The target is ribosome-binding factor A from Bacteroidota, possibly a single domain of it: MAAGSRQKKYSSLLQKDLSEIFQKQMANAFGKAFITITDVEVSPDLSFAKIYLSLMLSDKPSETLEMIRERKSEIRKHLGNRIGKQVRIVPEIAFFIDDTLEKASRMEDILSKLEIPPEEEEEEDDENNED

The starting design is an 83-residue minibinder: QQAEELEEMLEILGKVLQIILRDLAMLARFIKTVDDPDEAAQYAEQFKYIREEYIKFLRIYKKVQRILKRVKKAEKKKKKKKQ

Co-folded model of the target and the binder:
């Protein structure tokens, strides 16, 4: 029970501070991309965190991700400066694209390909089609 | 099957809507707190685009809800006939 609470509290801290780092301290470092944190998975010992990103307004999300990964040490330094007095360990971090927004953006296309039954009509409810 | 796919879509869309609302709240806070008017204008422009994404996904969410209701009715009717 306590482990889940610690990880959740730490995850929320990282999410808030990393979002601000991307928007303020490293604004414009990654092109036009609007970078936010969708989820943070923290290891049980709080030494490592997987950071899942939303890359909105990016022309080339995979290139943006590589730019972010290349500057991981700089991002972690900013994180340490912001939270170093609040936590005992600044975690190692790794970045991934959260595909949730991309999945959502394709849904109108998916819906157009599904066989969608019409609204219920009385003829379809008519079980009097006897033989 | 189709209902399960649509339910998964609603779950994904719900997560997206929560993400976008969080992003909009953060941008609103930055607009109110930043001193540089050029930075504030950048955040405001981002807010505008992100808000349009919210409206788009909300529209899709509602459409999927309507379709899911119809699919569930059709599946119930099909199961009844199969008896």
């Amino acid at each position: 029970m306590a482990a889940g609470s610690r990880q959740k509290k730490y995850s929320s801290l990282l999410q808030k501070d990393l979002s601000e780092i991307f928007q303020k301290q490293m604004a414009n470092a990654f092109g036009k991309a609007f970078i936010t944190i969708t989820d943070v998975e923290v290891s049980p010992d709080l030494s490592f965190a997987k950071i899942y990103l939303s890359l909105m307004l990016s022309d080339k999300p995979s290139e943006t991700l590589e730019m972010i990964r290349e500057r991981k040490s700089e991002i972690r330094k900013h994180l340490g400066n912001r939270i170093g007095k609040q936590v005992r360990i600044v975690p190692e971090i790794a970045f991934f694209i959260d595909d949730t927004l991309e999945k959502a953006s394709r849904m109108e296309d998916i819906l157009s390909k599904l066989e969608i039954p019409p609204e219920e009509e009385e003829e379809e409810d008519d079980e009097n089609n006897e033989d | 099957q189709q209902a399960e796919e649509l339910e998964e879509m609603l779950e994904i869309l719900g997560k997206v809507l929560q993400i976008i609302l969080r992003d909009l709240a953060m941008l609103a806070r930055f607009i109110k707190t930043v001193d540089d008017p050029d930075e504030a204008a950048q955040y405001a422009e981002q807010f505008k685009y992100i808000r349009e994404e919210y409206i788009k996904f909300l529209r899709i969410y509602k459409k999927v809800q309507r379709i899911l209701k119809r699919v569930k009715k059709a599946e119930k009717k099909k199961k009844k006939k199969k008896q």

The site has two main parts. One is a strand surface carrying the target's Phe34, Thr36, Thr38 and Met56, with Leu57 and the helical Gln23 nearby. The other is a target helix running through Thr100 to Leu111, followed by a loop that includes Leu114 and Pro117. The binder lays two helices across both parts. All structures and effects on binding described here come from prediction, and none from laboratory measurement. Each mutant is built on the best design so far, the incumbent, and compared with it.

Q2F+M9I underperforms the starting design in silico. On the binder's first helix, Gln2 hydrogen-bonds to the backbone of the target's Glu115, which a phenylalanine side chain cannot do. Met9 spans the target's Met107, Ile110 and Leu111, while the shorter isoleucine reaches only Met107. The binder's second helix also slips off the target's Pro117. Either change could be responsible.

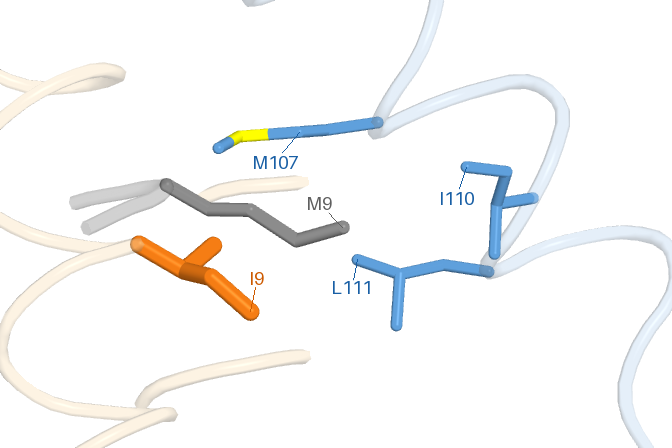
M9I beside the target's Met107, Ile110 and Leu111, with the old side chain gray, the new one orange and target residues blue. In every panel, a dashed line is a polar contact in that particular model; a bond that most other predictions lack is treated as absent in the text.

I19E+K63E+K77G performs on a par with the incumbent. Glu19 keeps the contact with the target's Thr38, but gives up Leu101 and brings a negative charge near Asp98. The binder's Arg22 and Asp23 also lose their hydrogen bonds to the strand. Positions 63 and 77, on the second helix, have little or no target contact either way. The contacts do not explain why these losses go unpunished.

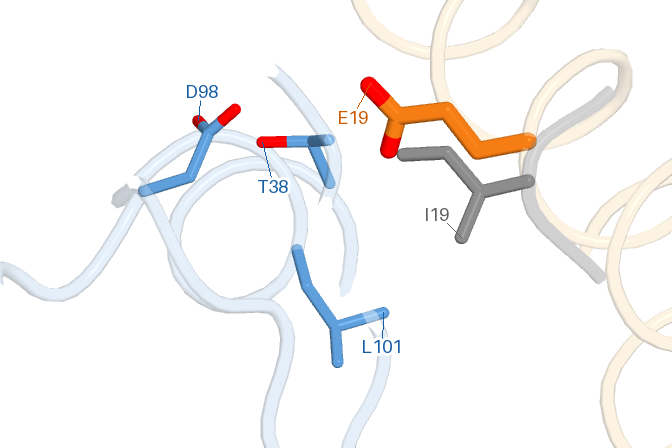
I19E with the target's Thr38, Asp98 and Leu101.

With Q2M+K63Y, the prediction is again essentially unchanged. Met2 trades the hydrogen bond to the target's Glu115 for packing against Leu114, and Tyr63 settles on the target's Leu111, which lysine only grazes. The added hydrophobic contact brings no net gain, and the Gln2 bond looks replaceable.

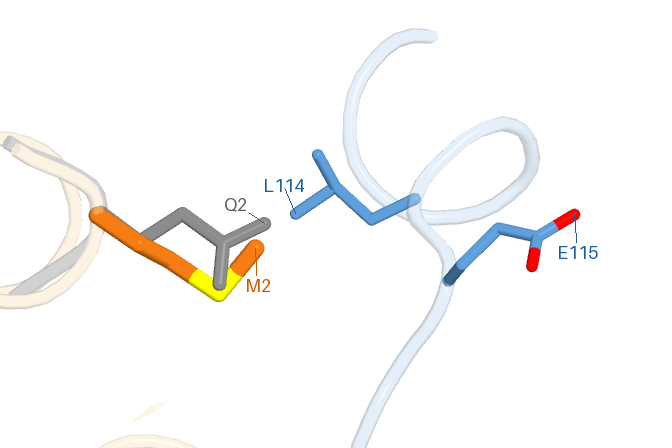
Q2M next to the target's Leu114 and Glu115.

Q2Y+I19F+R70F matches the incumbent in silico. Tyr2 merely brushes the target's Leu114, and Phe19 lies on Thr38 and Thr100 instead of Thr38 and Leu101. Phe70 has no steady partner, forfeiting arginine's hydrogen bond to the target's Pro117 backbone. A new salt bridge from the binder's Arg66 to the target's Glu119 may compensate.

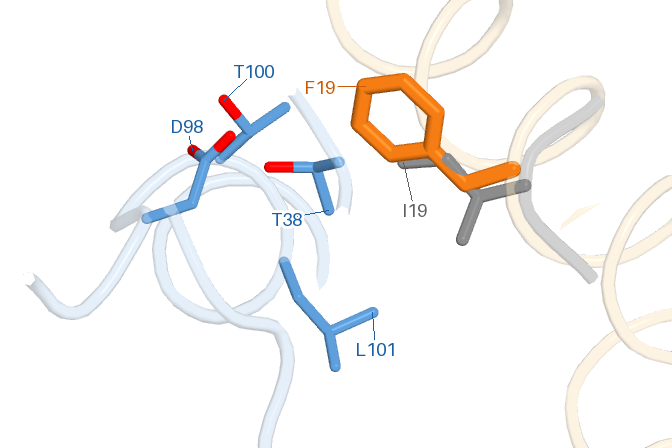
I19F among the target's Thr38, Asp98, Thr100 and Leu101.

Y43H+I50V neither gains nor loses ground. On the second helix, His43 drops tyrosine's hydrogen bond to the backbone of the target's Gln23. Val50, one carbon smaller than isoleucine, lets go of the target's Leu57 but still covers Phe34 and Met56, which may be the more useful part of its job.

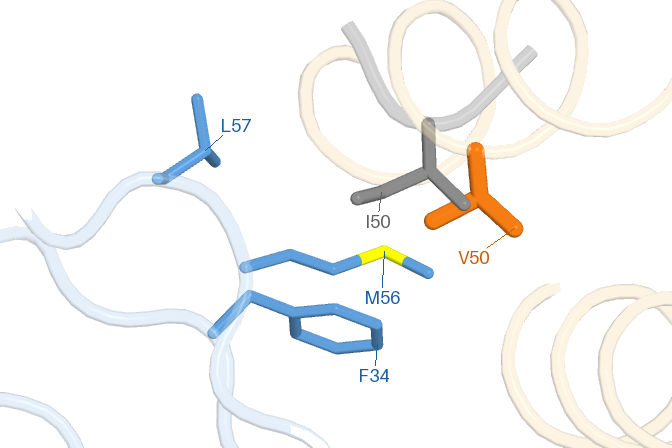
I50V against the target's Phe34, Met56 and Leu57.

A74L also draws level with the incumbent. Near the end of the second helix, alanine and leucine both rest on the target's Pro117. The larger side chain finds no additional partner, so extra bulk seems to have little to offer here.

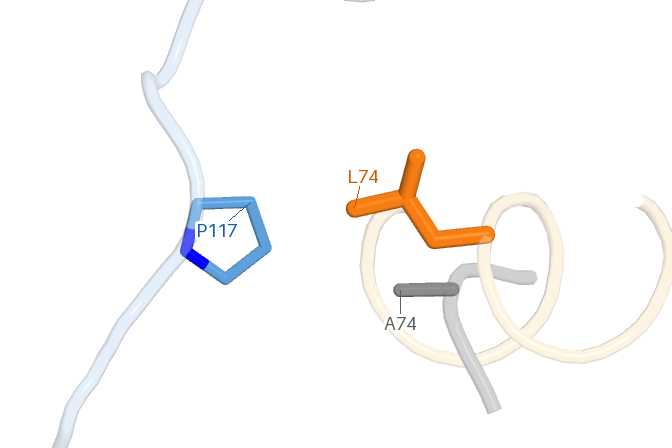
A74L and the target's Pro117.

D23H+I50Y underperforms by a wide margin in silico, and the model cannot place the binder with confidence. In the incumbent, Asp23 lies against the target's Phe34 and hydrogen-bonds to Thr36, while Ile50 covers Phe34 and Met56 from the other helix. Two rings may overcrowd this shared patch, though the blame cannot be divided between them.

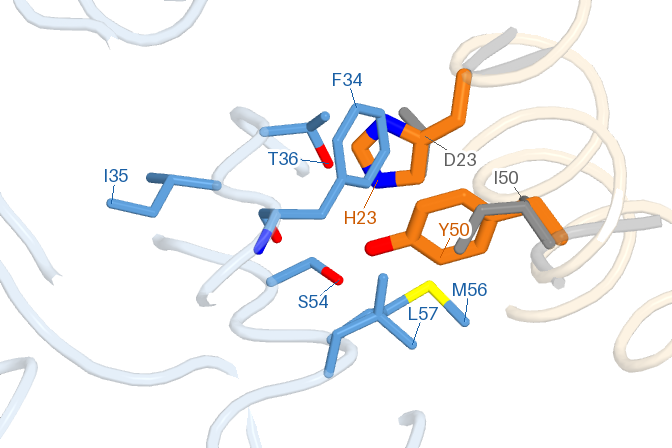
D23H+I50Y laid onto the incumbent's pose, with the target's Phe34, Thr36, Met56 and Leu57 among the residues drawn.

I12W, a single change, heavily underperforms in silico and leaves no reliable binding mode. Ile12 sits on the first helix against the target's Lys103, Ala104 and Met107. Where two helices meet this closely, there is probably no room for tryptophan's broad, rigid ring system.

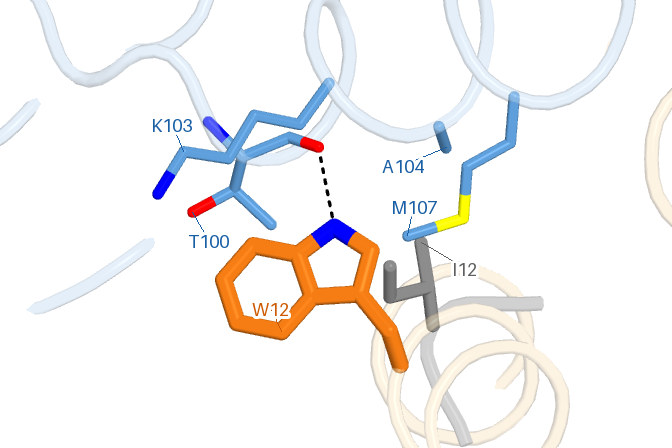
I12W beside the target's Thr100, Lys103, Ala104 and Met107.

M9I on its own plainly underperforms in silico. Isoleucine touches the target's Met107 and Ile110 but misses Leu111, and the binder's Ile12, Ile19 and Phe30 each lose a contact further along the helix. Methionine's long, flexible chain appears to fit where a branched one does not. This change alone could account for the earlier result with Q2F+M9I.

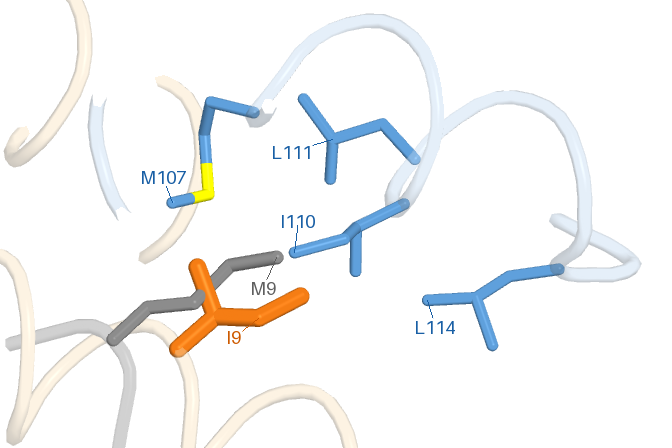
M9I with the target's Met107, Ile110, Leu111 and Leu114.

V16G outperforms the starting design in silico. Val16 packs against the target's Thr100, Leu101 and Ala104, and glycine keeps only a faint touch on the first two. Its neighbours gain, however: the binder's Leu13 reaches Ala104, Ile19 reaches Thr100 and Ile20 reaches Leu101. Valine may have been a spacer holding the helices apart. Glycine usually costs helix stability, and the binder's Tyr43 loses its hydrogen bond, but the balance is favorable. V16G becomes the incumbent.

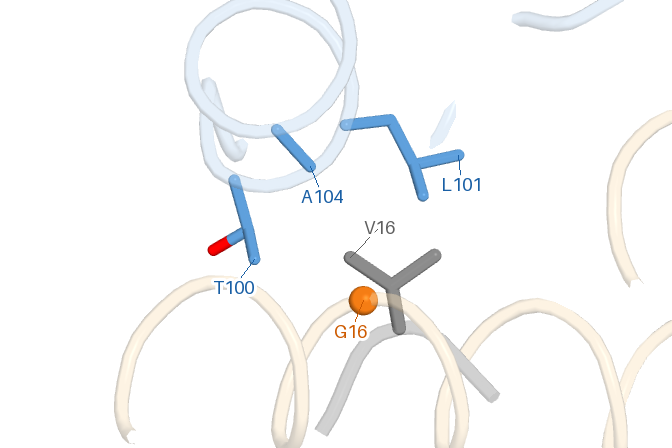
V16G facing the target's Thr100, Leu101 and Ala104.

K15R+K56Y outperforms that incumbent in silico. On the first helix, Lys15 has only marginal contact with the target's Thr100, whereas arginine, with its longer reach and multiple donors, hydrogen-bonds to it. On the second, Tyr56 just reaches the target's Glu108, where lysine has no steady partner. The new bond is a plausible cause, but neither change is tested alone. Both are carried forward.

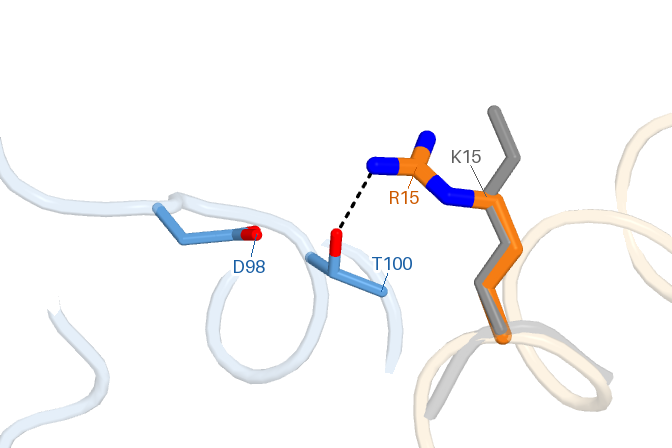
K15R near the target's Asp98 and Thr100.

For E5Y+I20W+M26Q, the result is severe underperformance in silico. All three lie on the first helix. Tyr5 finds no stable contact, and Gln26 puts a polar amide against the target's Phe34 and Thr36. Ile20 bridges the target's Met56 and Leu101, but tryptophan retains only Leu101, and the binder's Phe57 loses its own contact with that residue. Crowding at position 20 is a reasonable suspect, as is polarity at 26.

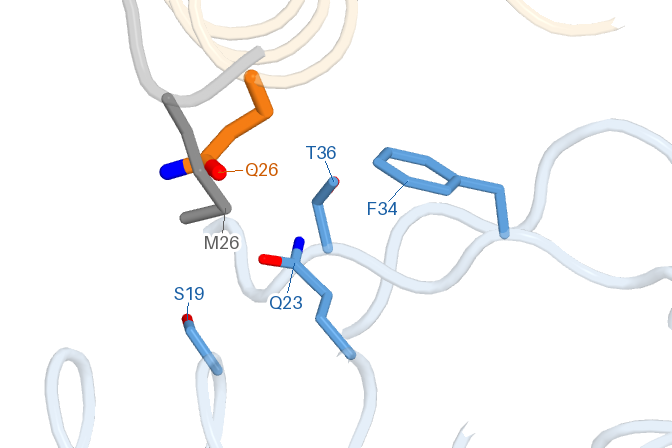
M26Q with the target's Ser19, Gln23, Phe34 and Thr36.

M9F+I60M underperforms the incumbent in silico. Phe9 touches the same target residues as methionine, namely Met107, Ile110 and Leu111. Met60, on the second helix, adds the target's Met107 to its contact with Glu108, while the binder's Lys63 comes off Leu111. These contacts offer little explanation. A rigid ring at 9 may fit less comfortably, but I60M could equally be responsible.

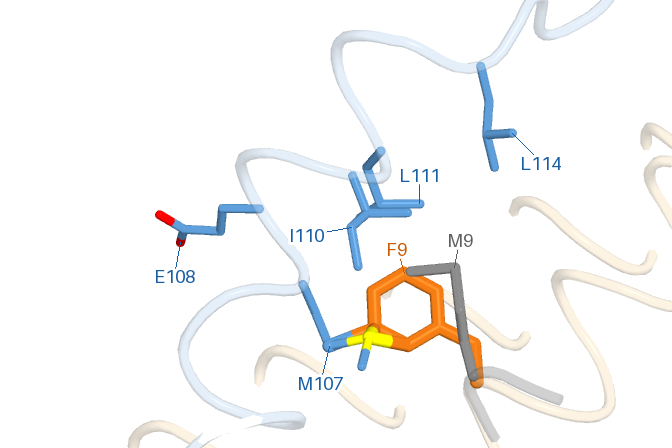
M9F among the target's Met107, Glu108, Ile110, Leu111 and Leu114.

I20L+M26I+F30L outperforms the incumbent in silico. Leu20 preserves the bridge between the target's Met56 and Leu101. Ile26 shifts from the target's Gln23 and Thr36 to Phe34 and Thr36, and Leu30 only skims Gln23 and Phe34, where phenylalanine leans on Gln23. Gathering aliphatic side chains around the target's aromatic Phe34 may be the benefit, although no single change can be credited. All three join the incumbent.

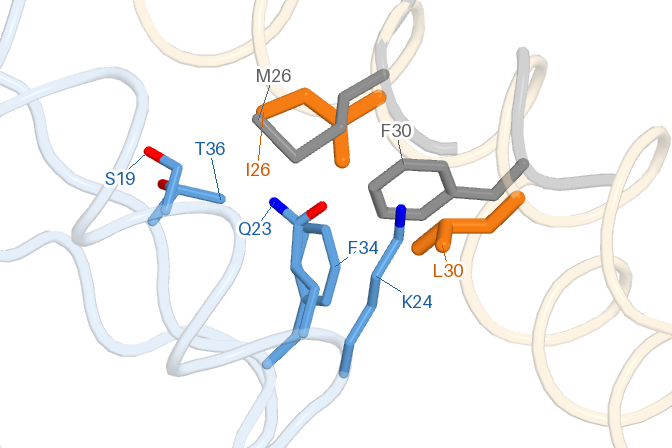
M26I and F30L near the target's Ser19, Gln23, Lys24, Phe34 and Thr36.

R22L makes no appreciable difference in silico. From the first helix, Arg22 donates hydrogen bonds to the backbone of the target's Ile37 and Thr38, while leucine scarcely reaches Ile37. Those bonds look important but seem dispensable, perhaps because water can satisfy the same groups.

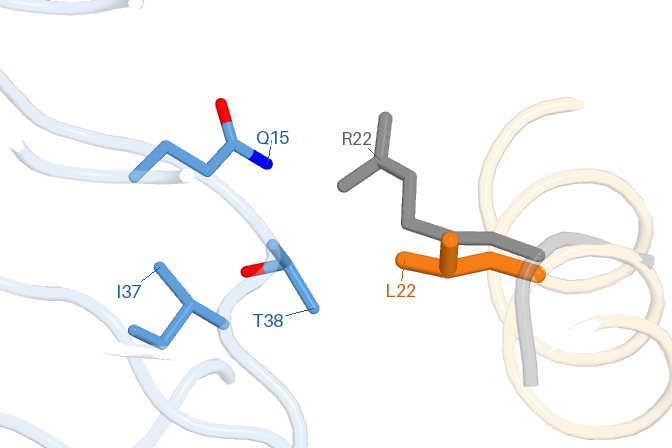
R22L alongside the target's Gln15, Ile37 and Thr38.

R15E+I19L+F57N underperforms drastically in silico, with no trustworthy placement on the target. In the incumbent, Arg15 lies on the target's Thr100, Ile19 on Thr38 and Thr100, and Phe57 on Leu101, Ala104 and Ser105. Glu15 might be repelled by the target's nearby Asp98, and the small, polar Asn57 would remove a broad hydrophobic contact. Position 19 has accepted more radical changes in earlier backgrounds, making leucine the least likely culprit.

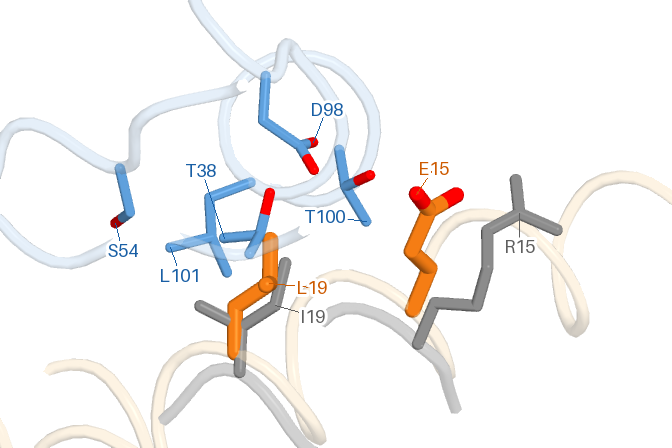
I19L and R15E laid onto the incumbent's pose, with the target's Thr38, Ser54, Asp98, Thr100 and Leu101.

Q46E+A74S holds even with the incumbent. On the second helix, Glu46 rests on the target's Leu57 just as the similarly shaped glutamine does, while Ser74 loses alanine's contact with Pro117. With both leucine and serine tolerated, position 74 appears to contribute little.

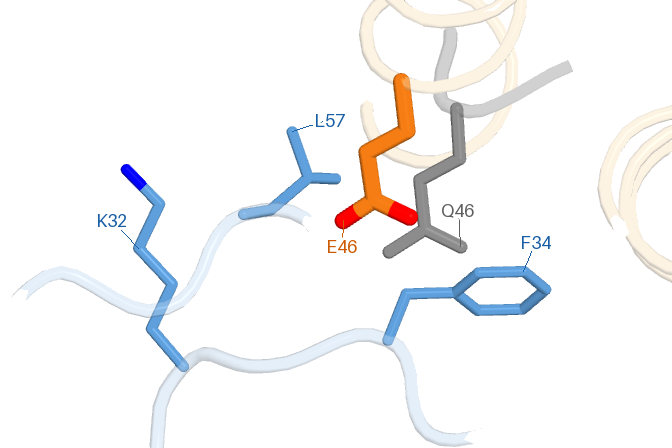
Q46E near the target's Lys32, Phe34 and Leu57.

A3V+F57Y+K63R yields a comparable prediction to the incumbent's. Position 3 remains clear of the target, and Arg63 lies on the target's Leu111 as lysine does. Tyr57 loses the target's Leu101 but keeps Ala104 and Ser105, suggesting that either aromatic ring can cover this face of the helix.

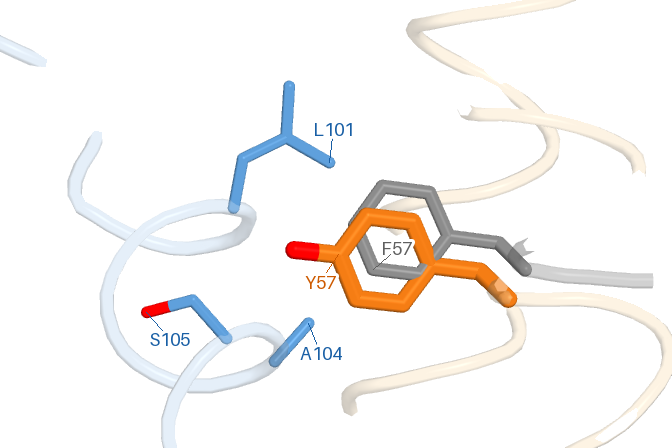
F57Y against the target's Leu101, Ala104 and Ser105.

G14A+V71A ties with the incumbent in silico. The binder's position 14 has no steady target contact as glycine or alanine. Shortening Val71 leaves only a light touch on the target's Pro117, another sign that this end of the interface matters relatively little.

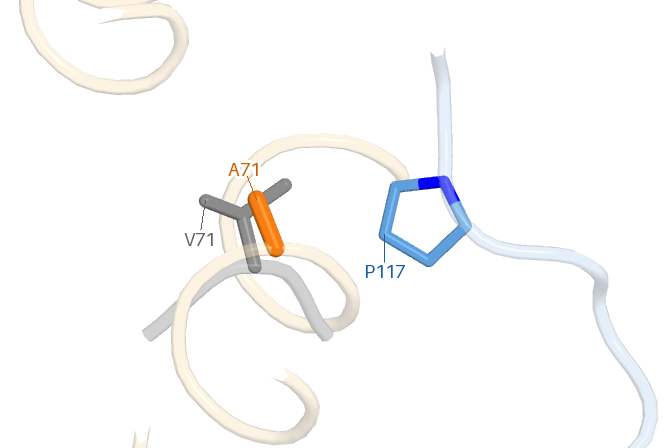
V71A and the target's Pro117.

The best design overall carries K15R+V16G+I20L+M26I+K56Y+F30L and outperforms the starting design in silico by a large margin. Its interface is predicted with confidence. In that model, the binder's Tyr56 packs against and hydrogen-bonds to the target's Glu108, while Arg15 simply packs on Thr100, so the hydrogen bond seen earlier there may not be a fixed feature.

Its sequence is: QQAEELEEMLEILGRGLQILLRDLAILARLIKTVDDPDEAAQYAEQFKYIREEYIYFLRIYKKVQRILKRVKKAEKKKKKKKQ

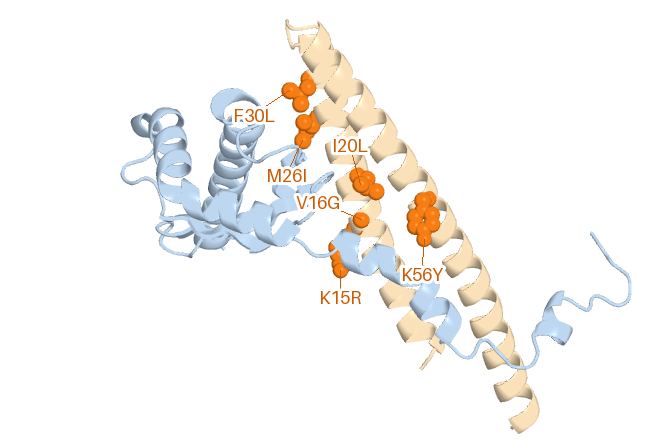
The whole final complex, with the target pale blue, the binder pale orange and side chains that differ from the start as orange spheres.

The predictions favor a close, mostly hydrophobic fit along the target helix from Thr100 to Leu111. On the binder, that means flexible methionine at 9, no more than moderate bulk such as isoleucine at 12, and glycine rather than valine at 16. An aromatic ring at 57 suits the target's Ala104 and Ser105. Binder Arg15 and Tyr56 are favored as a pair, facing the target's Thr100 and Glu108.

On the strand side, the predictions favor aliphatic binder residues: leucine at 20 between the target's Met56 and Leu101, isoleucine at 26 and leucine at 30 near Phe34, and isoleucine or valine at 50. The binder's Asp23 is best retained against the target's Thr36. Binder positions 2, 19, 22, 63, 71 and 74 are more forgiving, and added packing toward the target's Leu114 or Pro117 brings no predicted gain in binding.

The clearest changes to avoid are tryptophan at 12 and isoleucine at 9, each unfavorable on its own. Rings at 9, 20, 23 or 50, glutamate at 15, glutamine at 26 and asparagine at 57 also deserve caution, though they appear only in combinations that underperform in silico.